# Designing a nanobody against a bacterial transcription activator

The target is the effector binding domain of a bacterial transcription activator from Microbacteriaceae.

Target sequence: MRQISYRRVEPVTVYAARIDAPGPGPDNVGPAIATVMPAFNEALIDAGRPLLEPGIFWYEPHDDSPELTVHVSFRAEDPPVPGDGYEVVTLPAVDTMAVLVHAGDMTGIGDSWGRLMEGVAADGYRIVGPCREVYLEAGDPEPGPDWVTELQAPVERG

Starting nanobody, numbered sequentially along the chain: QVQLQESGGGLVQAGGSLRLSCAASGTFFSIDSMGWYRQAPGKEREFVAAINLYQLPKYADSVKGRFTISRDNAKNTVYLQMNSLKPEDTAVYYCAVKDVDTTTGKEYYYWGQGTQVTVSS

Computed backbone of the complex, before any changes:
């Protein structure tokens, strides 16, 4: 059974792009990511920026709508280099990040988010900011390494 | 049936560049990742780079900053741009594809026949 952990997360500067999705879940977010990522990757390559790990996606819900803004990103160089077709964004430190590791394909990620949300509430926390997916380097399995995704929710007591 | 066609290998002097391509043809469910492995004489096959369906790359530490992986989803083709080549990059480079039936979760793995890269000192 996967266990929710809680830790401080340090700030990170990324190159980012954004797109609106019609709602949460892999069936809505996956196509949005597939739409924004080719142009974003091309903009970074054209600007001479390497595609550095980790990839970090974060999600901003819209008020009064099922829509959300999906942010896609790669870690930026230090110092970051501004350019066309991407933004330079610094994700803030989070004092208490609730963390659940998802191993497996993207179709199961919704269930992992559900477990994180339920566990956070059961532990007496509330979510206080945009959730993140951090795409970690997996080991070297047979062809095409499995990505391990860290699901992150910033939380406070109460 | 699936076929992987690699190209772009060859002989190059140290400090030079090569670009490998691998075109995947056939019937696929959902290509989860495409990537490159290499095997030097007398060594085990090792991971070089991969890129998933969300265009997120991964690199072995030995190639970070020198190699760039990219993927063209319309052509089902993966590319490896290799810059600042060193004699220790000499190997047979293999294309690899992971295809996933997202309805069942069943995974299908395909390997290319390999392309030789030789970096002379």
């Amino acid at each position: 059974m996967r266990q929710i952990s809680y830790r401080r997360v340090e700030p990170v500067t990324v190159y980012a792009a954004r797109i609106d999705a019609p709602g949460p879940g892999p069936d809505n977010v996956g196509p949005a990511i597939a739409t924004v990522m080719p142009a974003f990757n091309e903009a970074l390559i054209d600007a001479g920026r390497p595609l550095l790990e980790p990839g970090i996606f974060w999600y901003e819900p819209h008020d009064d709508s099922p829509e959300l803004t999906v942010h896609v990103s790669f870690r930026a160089e230090d110092p970051p280099v501004p350019g066309d077709g991407y933004e330079v964004v610094t994700l803030p430190a989070v004092d208490t990040m609730a963390v659940l590791v998802h191993a497996g394909d993207m179709t199961g990620i919704g269930d992992s988010w559900g477990r994180l949300m339920e566990g956070v509430a059961a532990d007496g926390y509330r979510i206080v900011g945009p959730c993140r997916e951090v795409y970690l380097e997996a080991g070297d399995p047979e062809p095409g390494p499995d990505w391990v995704t860290e699901l992150q929710a910033p939380v406070e007591r109460g | 049936q699936v076929q992987l066609q690699e190209s772009g290998g060859g002989l190059v002097q140290a400090g030079g560049s090569l670009r490998l391509s691998c075109a995947a043809s056939g019937t696929f469910f959902s290509i989860d990742s495409m990537g490159w492995y290499r095997q030097a004489p007398g060594k085990e096959r090792e991971f070089v780079a991969a890129i998933n369906l969300y265009q997120l790359p991964k690199y072995a530490d030995s190639v970070k900053g020198r190699f760039t992986i990219s993927r063209d989803n319309a052509k089902n083709t993966v590319y490896l741009q290799m810059n600042s080549l060193k004699p220790e990059d000499t190997a047979v480079y293999y294309c690899a594809v992971k295809d996933v039936d997202t309805t069942t979760g069943k995974e299908y793995y395909y390997w290319g026949q390999g392309t030789q890269v030789t970096v002379s000192s």

All structures and binding outcomes here are computed predictions, not measurements.

Step 1. What is the verdict on changing the binder's Asn52 to Val, in CDR2? Prediction: detrimental. In the starting design, our reference until a variant improves on it, Asn52 rests against the target's Trp147. With valine, the model cannot place the binder reliably. A branched, nonpolar side chain may fit poorly here, and Asn52 stays.

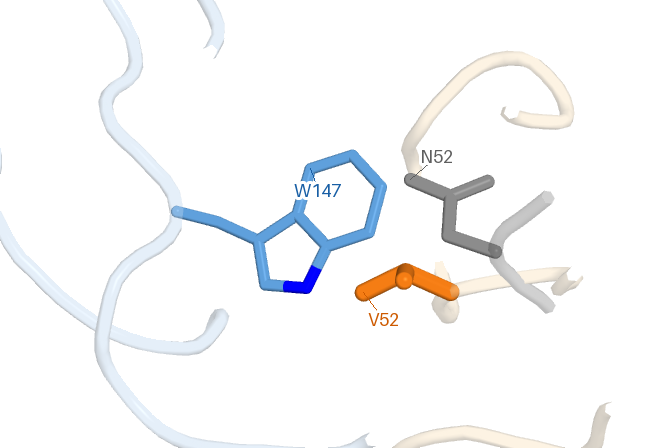
Asn52 to Val beside target Trp147, with the old side chain gray, the new one orange and the target blue. These views use one predicted model apiece and draw its polar contacts as dashes; the text goes by what most predictions agree on, which may be fewer bonds.

Step 2. Do Ala50 to Trp in CDR2 and Tyr110 to Val in CDR3 together raise, lower or preserve binding? Prediction: they preserve it. Trp50 keeps alanine's contact with target Pro145 and adds Gly144, while position 110 gives up a glancing touch on target Pro143. The binder shifts, gaining some contacts and losing its hold on target Leu51, perhaps an even trade. Neither mutation is kept.

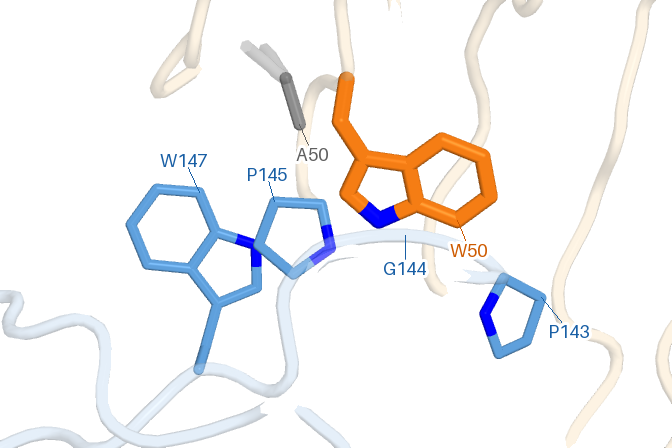
Ala50 to Trp, with target Pro143, Gly144, Pro145 and Trp147.

Step 3. True or false: Gln55 to Glu, in CDR2, would boost affinity? Prediction: false, affinity stays level. Gln55 lies against target Met37 and hydrogen-bonds to Asn41 through both side chain and backbone. Glutamate keeps the backbone bond and leans on target Ala34 and Pro38 instead, suggesting that the side-chain bond is dispensable. The reference is unchanged.

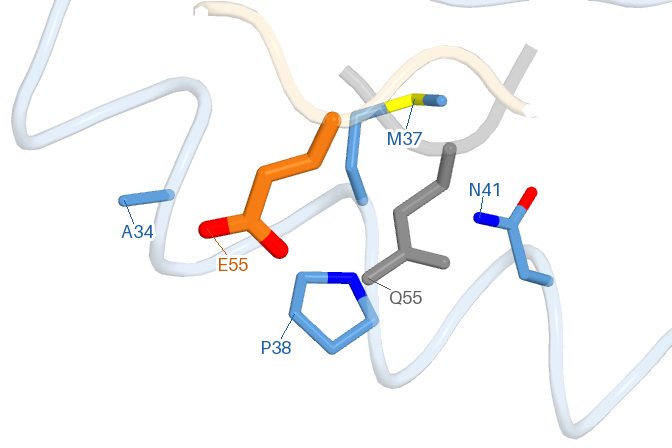
Gln55 to Glu, with target Ala34, Met37, Pro38 and Asn41.

Step 4. Is a variant with Gln55 to Gly in CDR2 and Thr103 to Arg in CDR3 worse at binding than the reference? Prediction: yes, worse. No dependable pose emerges. Glycine removes the side chain that meets target Met37 and Asn41 and may loosen the loop, while arginine adds charge where Thr103 has no lasting contact. Either could be responsible, and both are dropped.

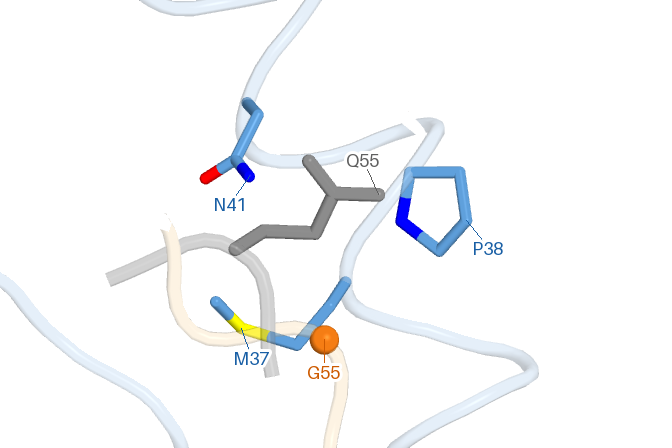
Gln55 to Gly, with target Met37, Pro38 and Asn41.

Step 5. Do Asn52 to Asp in CDR2 and Lys98 to Ser in CDR3 bring about stronger binding? Prediction: no, binding weakens. In the reference, Asn52 touches target Trp147 and Lys98 forms a salt bridge with target Asp146; the variant's placement is uncertain. Both mutations make the binder more negative near an acidic target loop, a plausible cause, though their effects cannot be separated. Neither is kept.

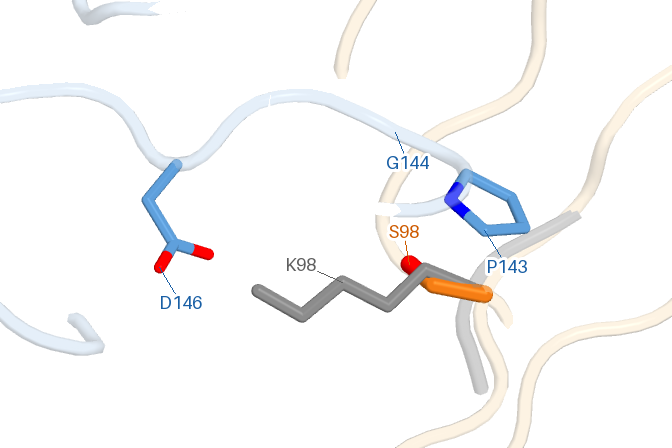
Lys98 to Ser, laid onto the reference pose, with target Pro143, Gly144 and Asp146.

Step 6. Would Lys98 to Arg hurt how the binder sticks to the target? Prediction: no, likely no real effect. Arginine retains the salt bridge to target Asp146 and also reaches Pro141. Either positive side chain seems to serve, so the reference keeps lysine.

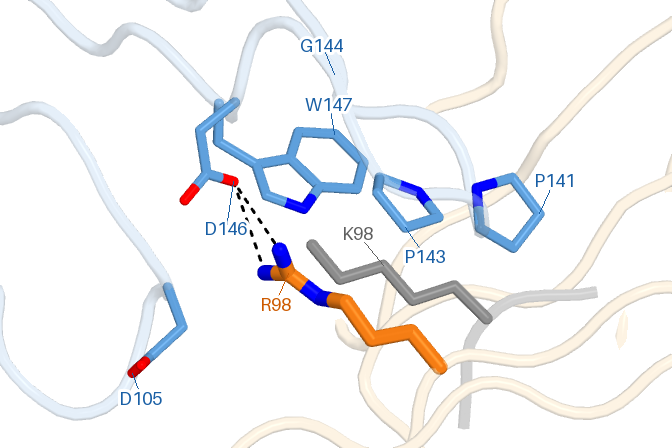
Lys98 to Arg, with target residues including Asp105, Pro141 and Asp146.

Step 7. What is the verdict on Leu56 to His, in CDR2? Prediction: neutral. Leucine sits among the target's aromatic Phe57, Phe74 and Tyr135. Histidine exchanges Phe57 for Gly55, and elsewhere the binder gains contacts with target Met106 but loses the salt bridge to Asp146. The ring may be large enough to stand in for leucine, but it is not adopted.

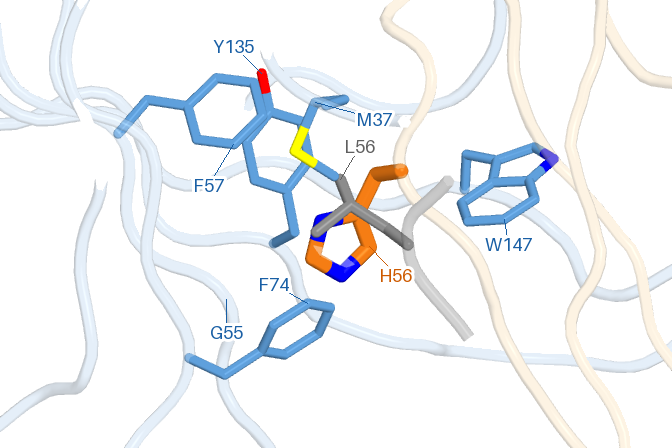
Leu56 to His, with target Gly55, Phe57, Phe74 and Tyr135.

Step 8. Do Ile51 to Leu in CDR2 and Thr102 to His in CDR3 raise, lower or preserve binding? Prediction: they preserve it. Ile51 only grazes target Trp147, and leucine makes no steady contact. His102 meets target Thr107 just as threonine does. Little changes at the interface, and the reference stands.

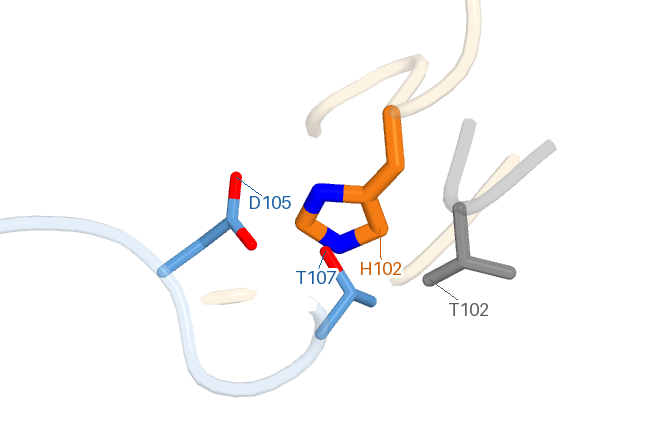
Thr102 to His, with target Asp105 and Thr107.

Step 9. True or false: Leu56 to Thr would boost affinity? Prediction: false, affinity goes down. The model finds no convincing arrangement for the complex. Since histidine is tolerated here, polarity alone is an unlikely explanation; threonine may be too small to fill the space against target Phe57, Phe74 and Tyr135. Leucine stays.

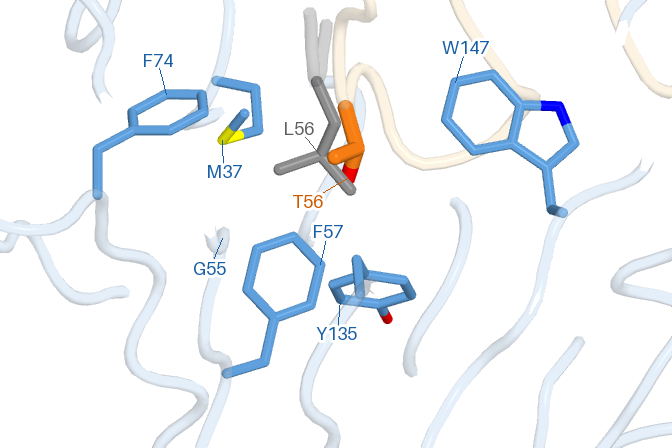
Leu56 to Thr, with target Phe57, Phe74 and Tyr135.

Step 10. Is a variant with Ser33 to Thr in CDR1 and Leu56 to Ile in CDR2 worse at binding than the reference? Prediction: no, it is better. Thr33 keeps serine's packing against target Trp147 and adds a hydrogen bond to it. Ile56 remains against target Phe57 and Tyr135, though not Phe74, and the binder's Gln55 loses its backbone bond to target Asn41. The new hydrogen bond or isoleucine's shape could explain the gain. Both mutations enter the new reference.

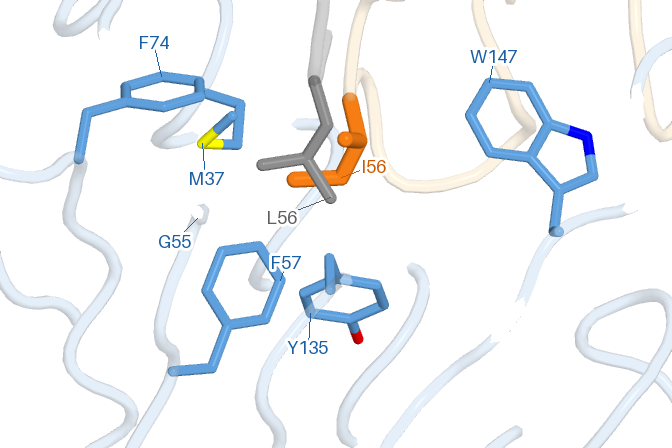
Leu56 to Ile, with target Phe57, Phe74, Tyr135 and Trp147.

Step 11. Does Tyr54 to Arg, in CDR2, bring about stronger binding than the reference? Prediction: yes, stronger binding results. Tyrosine contacts target Gly30, Ile33, Phe57 and Met106. Arginine keeps all but Gly30, forms a salt bridge with target Glu133, and both touches and hydrogen-bonds to Tyr135. The site appears to suit a long side chain that runs past nonpolar residues and ends in a positive charge. Arg54 is carried forward.

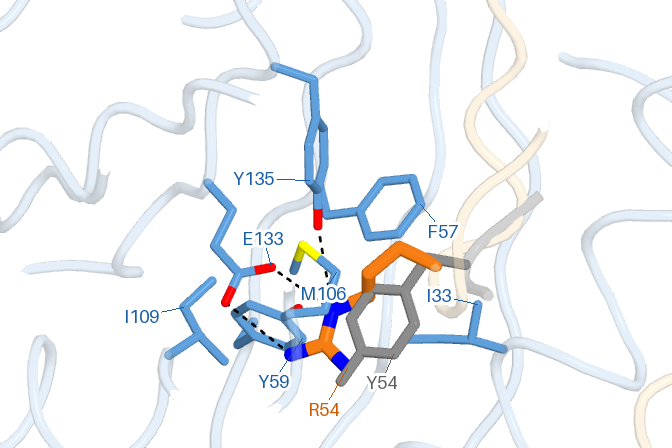
Tyr54 to Arg, with target Ile33, Phe57, Met106, Glu133 and Tyr135.

Step 12. Would Tyr109 to Trp, in CDR3, hurt how the binder sticks? Prediction: no, it should help. Tyrosine rests on target Pro143, and tryptophan extends over Gly144 as well, its broader ring probably covering this loop more fully. Other contacts rearrange: the binder's Asp32 engages target Thr107, and its Arg45 gains a salt bridge to target Glu142 as its Lys58 loses one to Asp140. Trp109 joins the reference.

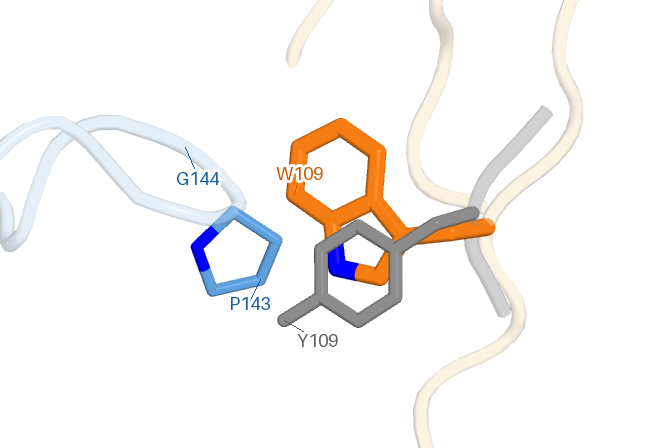
Tyr109 to Trp, with target Pro143 and Gly144.

Step 13. What is the verdict on Leu53 to Ile together with Ile56 to Leu, both in CDR2? Prediction: detrimental. Position 53 still touches target Met106, and position 56 meets target Phe57, Phe74 and Tyr135 in both designs, so these contacts do not explain the decline. A subtle loop adjustment might, since the binder's Asp32 lets go of target Thr107 and its Asn52 of target Met106. The reference keeps Leu53 and Ile56.

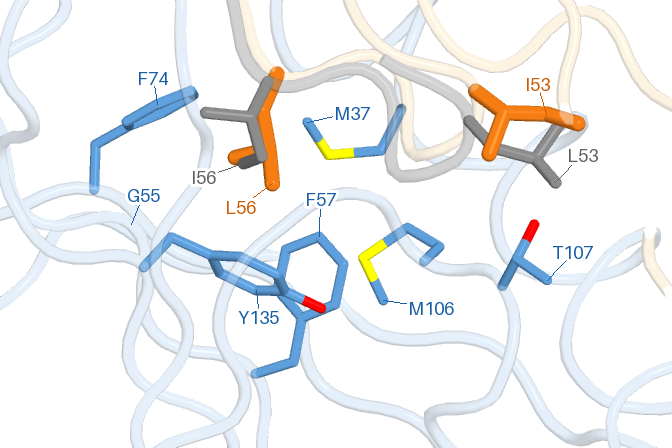
Ile56 to Leu and Leu53 to Ile, with target Phe57, Phe74, Met106 and Tyr135.

Step 14. Do Lys106 to Glu and Glu107 to Arg, both in CDR3, raise, lower or preserve binding? Prediction: they raise it. The binder's Glu107 sits near the similarly charged target Asp105, and arginine turns that repulsion into a salt bridge. Binder position 106 has no stable contact before or after. Arg107 is therefore the likelier contributor, although it is not tested alone and contacts elsewhere also change. Both mutations are carried forward.

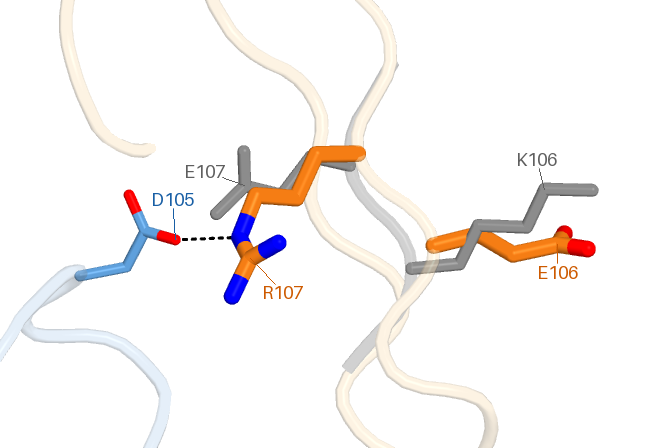
Glu107 to Arg and Lys106 to Glu, with target Asp105.

Step 15. True or false: Phe28 to Ile in CDR1 with Gln55 to Met in CDR2 would boost affinity? Prediction: false, affinity stays level. Neither residue at position 28 holds on to the target. Met55 adds target Ile33 and Ala34 to the existing Met37 contact, but the binder's Arg54 loses its hydrogen bond to target Tyr135, and its Val100 leaves target Asp105. The gains and losses may cancel, and neither mutation is kept.

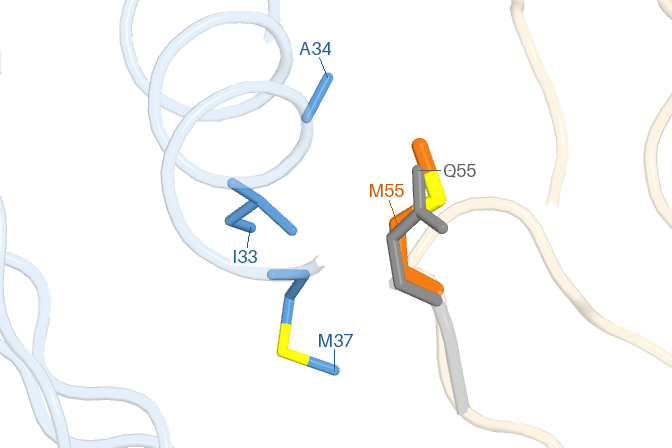
Gln55 to Met, with target Ile33, Ala34 and Met37.

The best design overall is the reference from step 14, predicted to bind far better than the start and modelled with a confident interface. It carries Ser33 to Thr, Tyr54 to Arg, Leu56 to Ile, Lys106 to Glu, Glu107 to Arg and Tyr109 to Trp.

Final sequence: QVQLQESGGGLVQAGGSLRLSCAASGTFFSIDTMGWYRQAPGKEREFVAAINLRQIPKYADSVKGRFTISRDNAKNTVYLQMNSLKPEDTAVYYCAVKDVDTTTGERYWYWGQGTQVTVSS

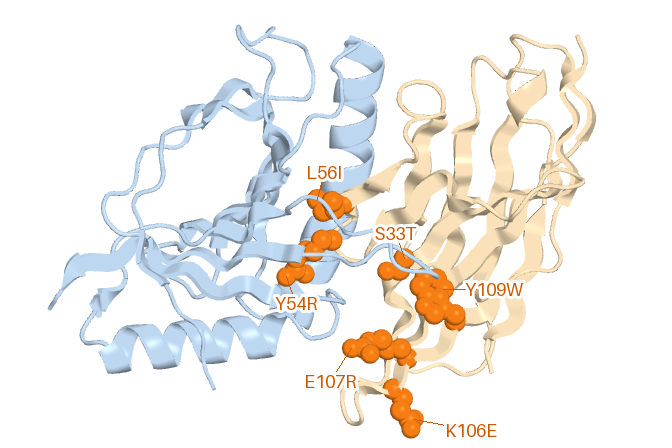
The whole final complex, with the target pale blue, the binder pale orange and side chains that differ from the start as orange spheres.

What does this target want from a binder? The predictions favor a CDR2 that fills the target's aromatic patch and reaches the charge beside it. That means arginine at binder position 54, pairing with target Glu133 and Tyr135, and a sizeable side chain such as isoleucine at 56, against target Phe57, Phe74 and Tyr135. Around target Trp147 and Met106, the favored design has Thr33, Asn52 and Leu53.

In CDR3, the predictions favor a broad ring at 109 over target Pro143 and Gly144, and positive side chains at 98 and 107 facing target Asp105. The evidence is cleanest for Arg54 and Trp109, each introduced alone; the other gains come in pairs.

The predictions argue against valine at 52 and threonine at 56. Less certainly, because these come from paired mutations, they discourage glycine at 55, swapping the residues at 53 and 56, and making positions 52 and 98 more negative. Extra contact alone is not enough: variants with Trp50 or Met55 touch more of the target at those positions with no predicted gain in binding.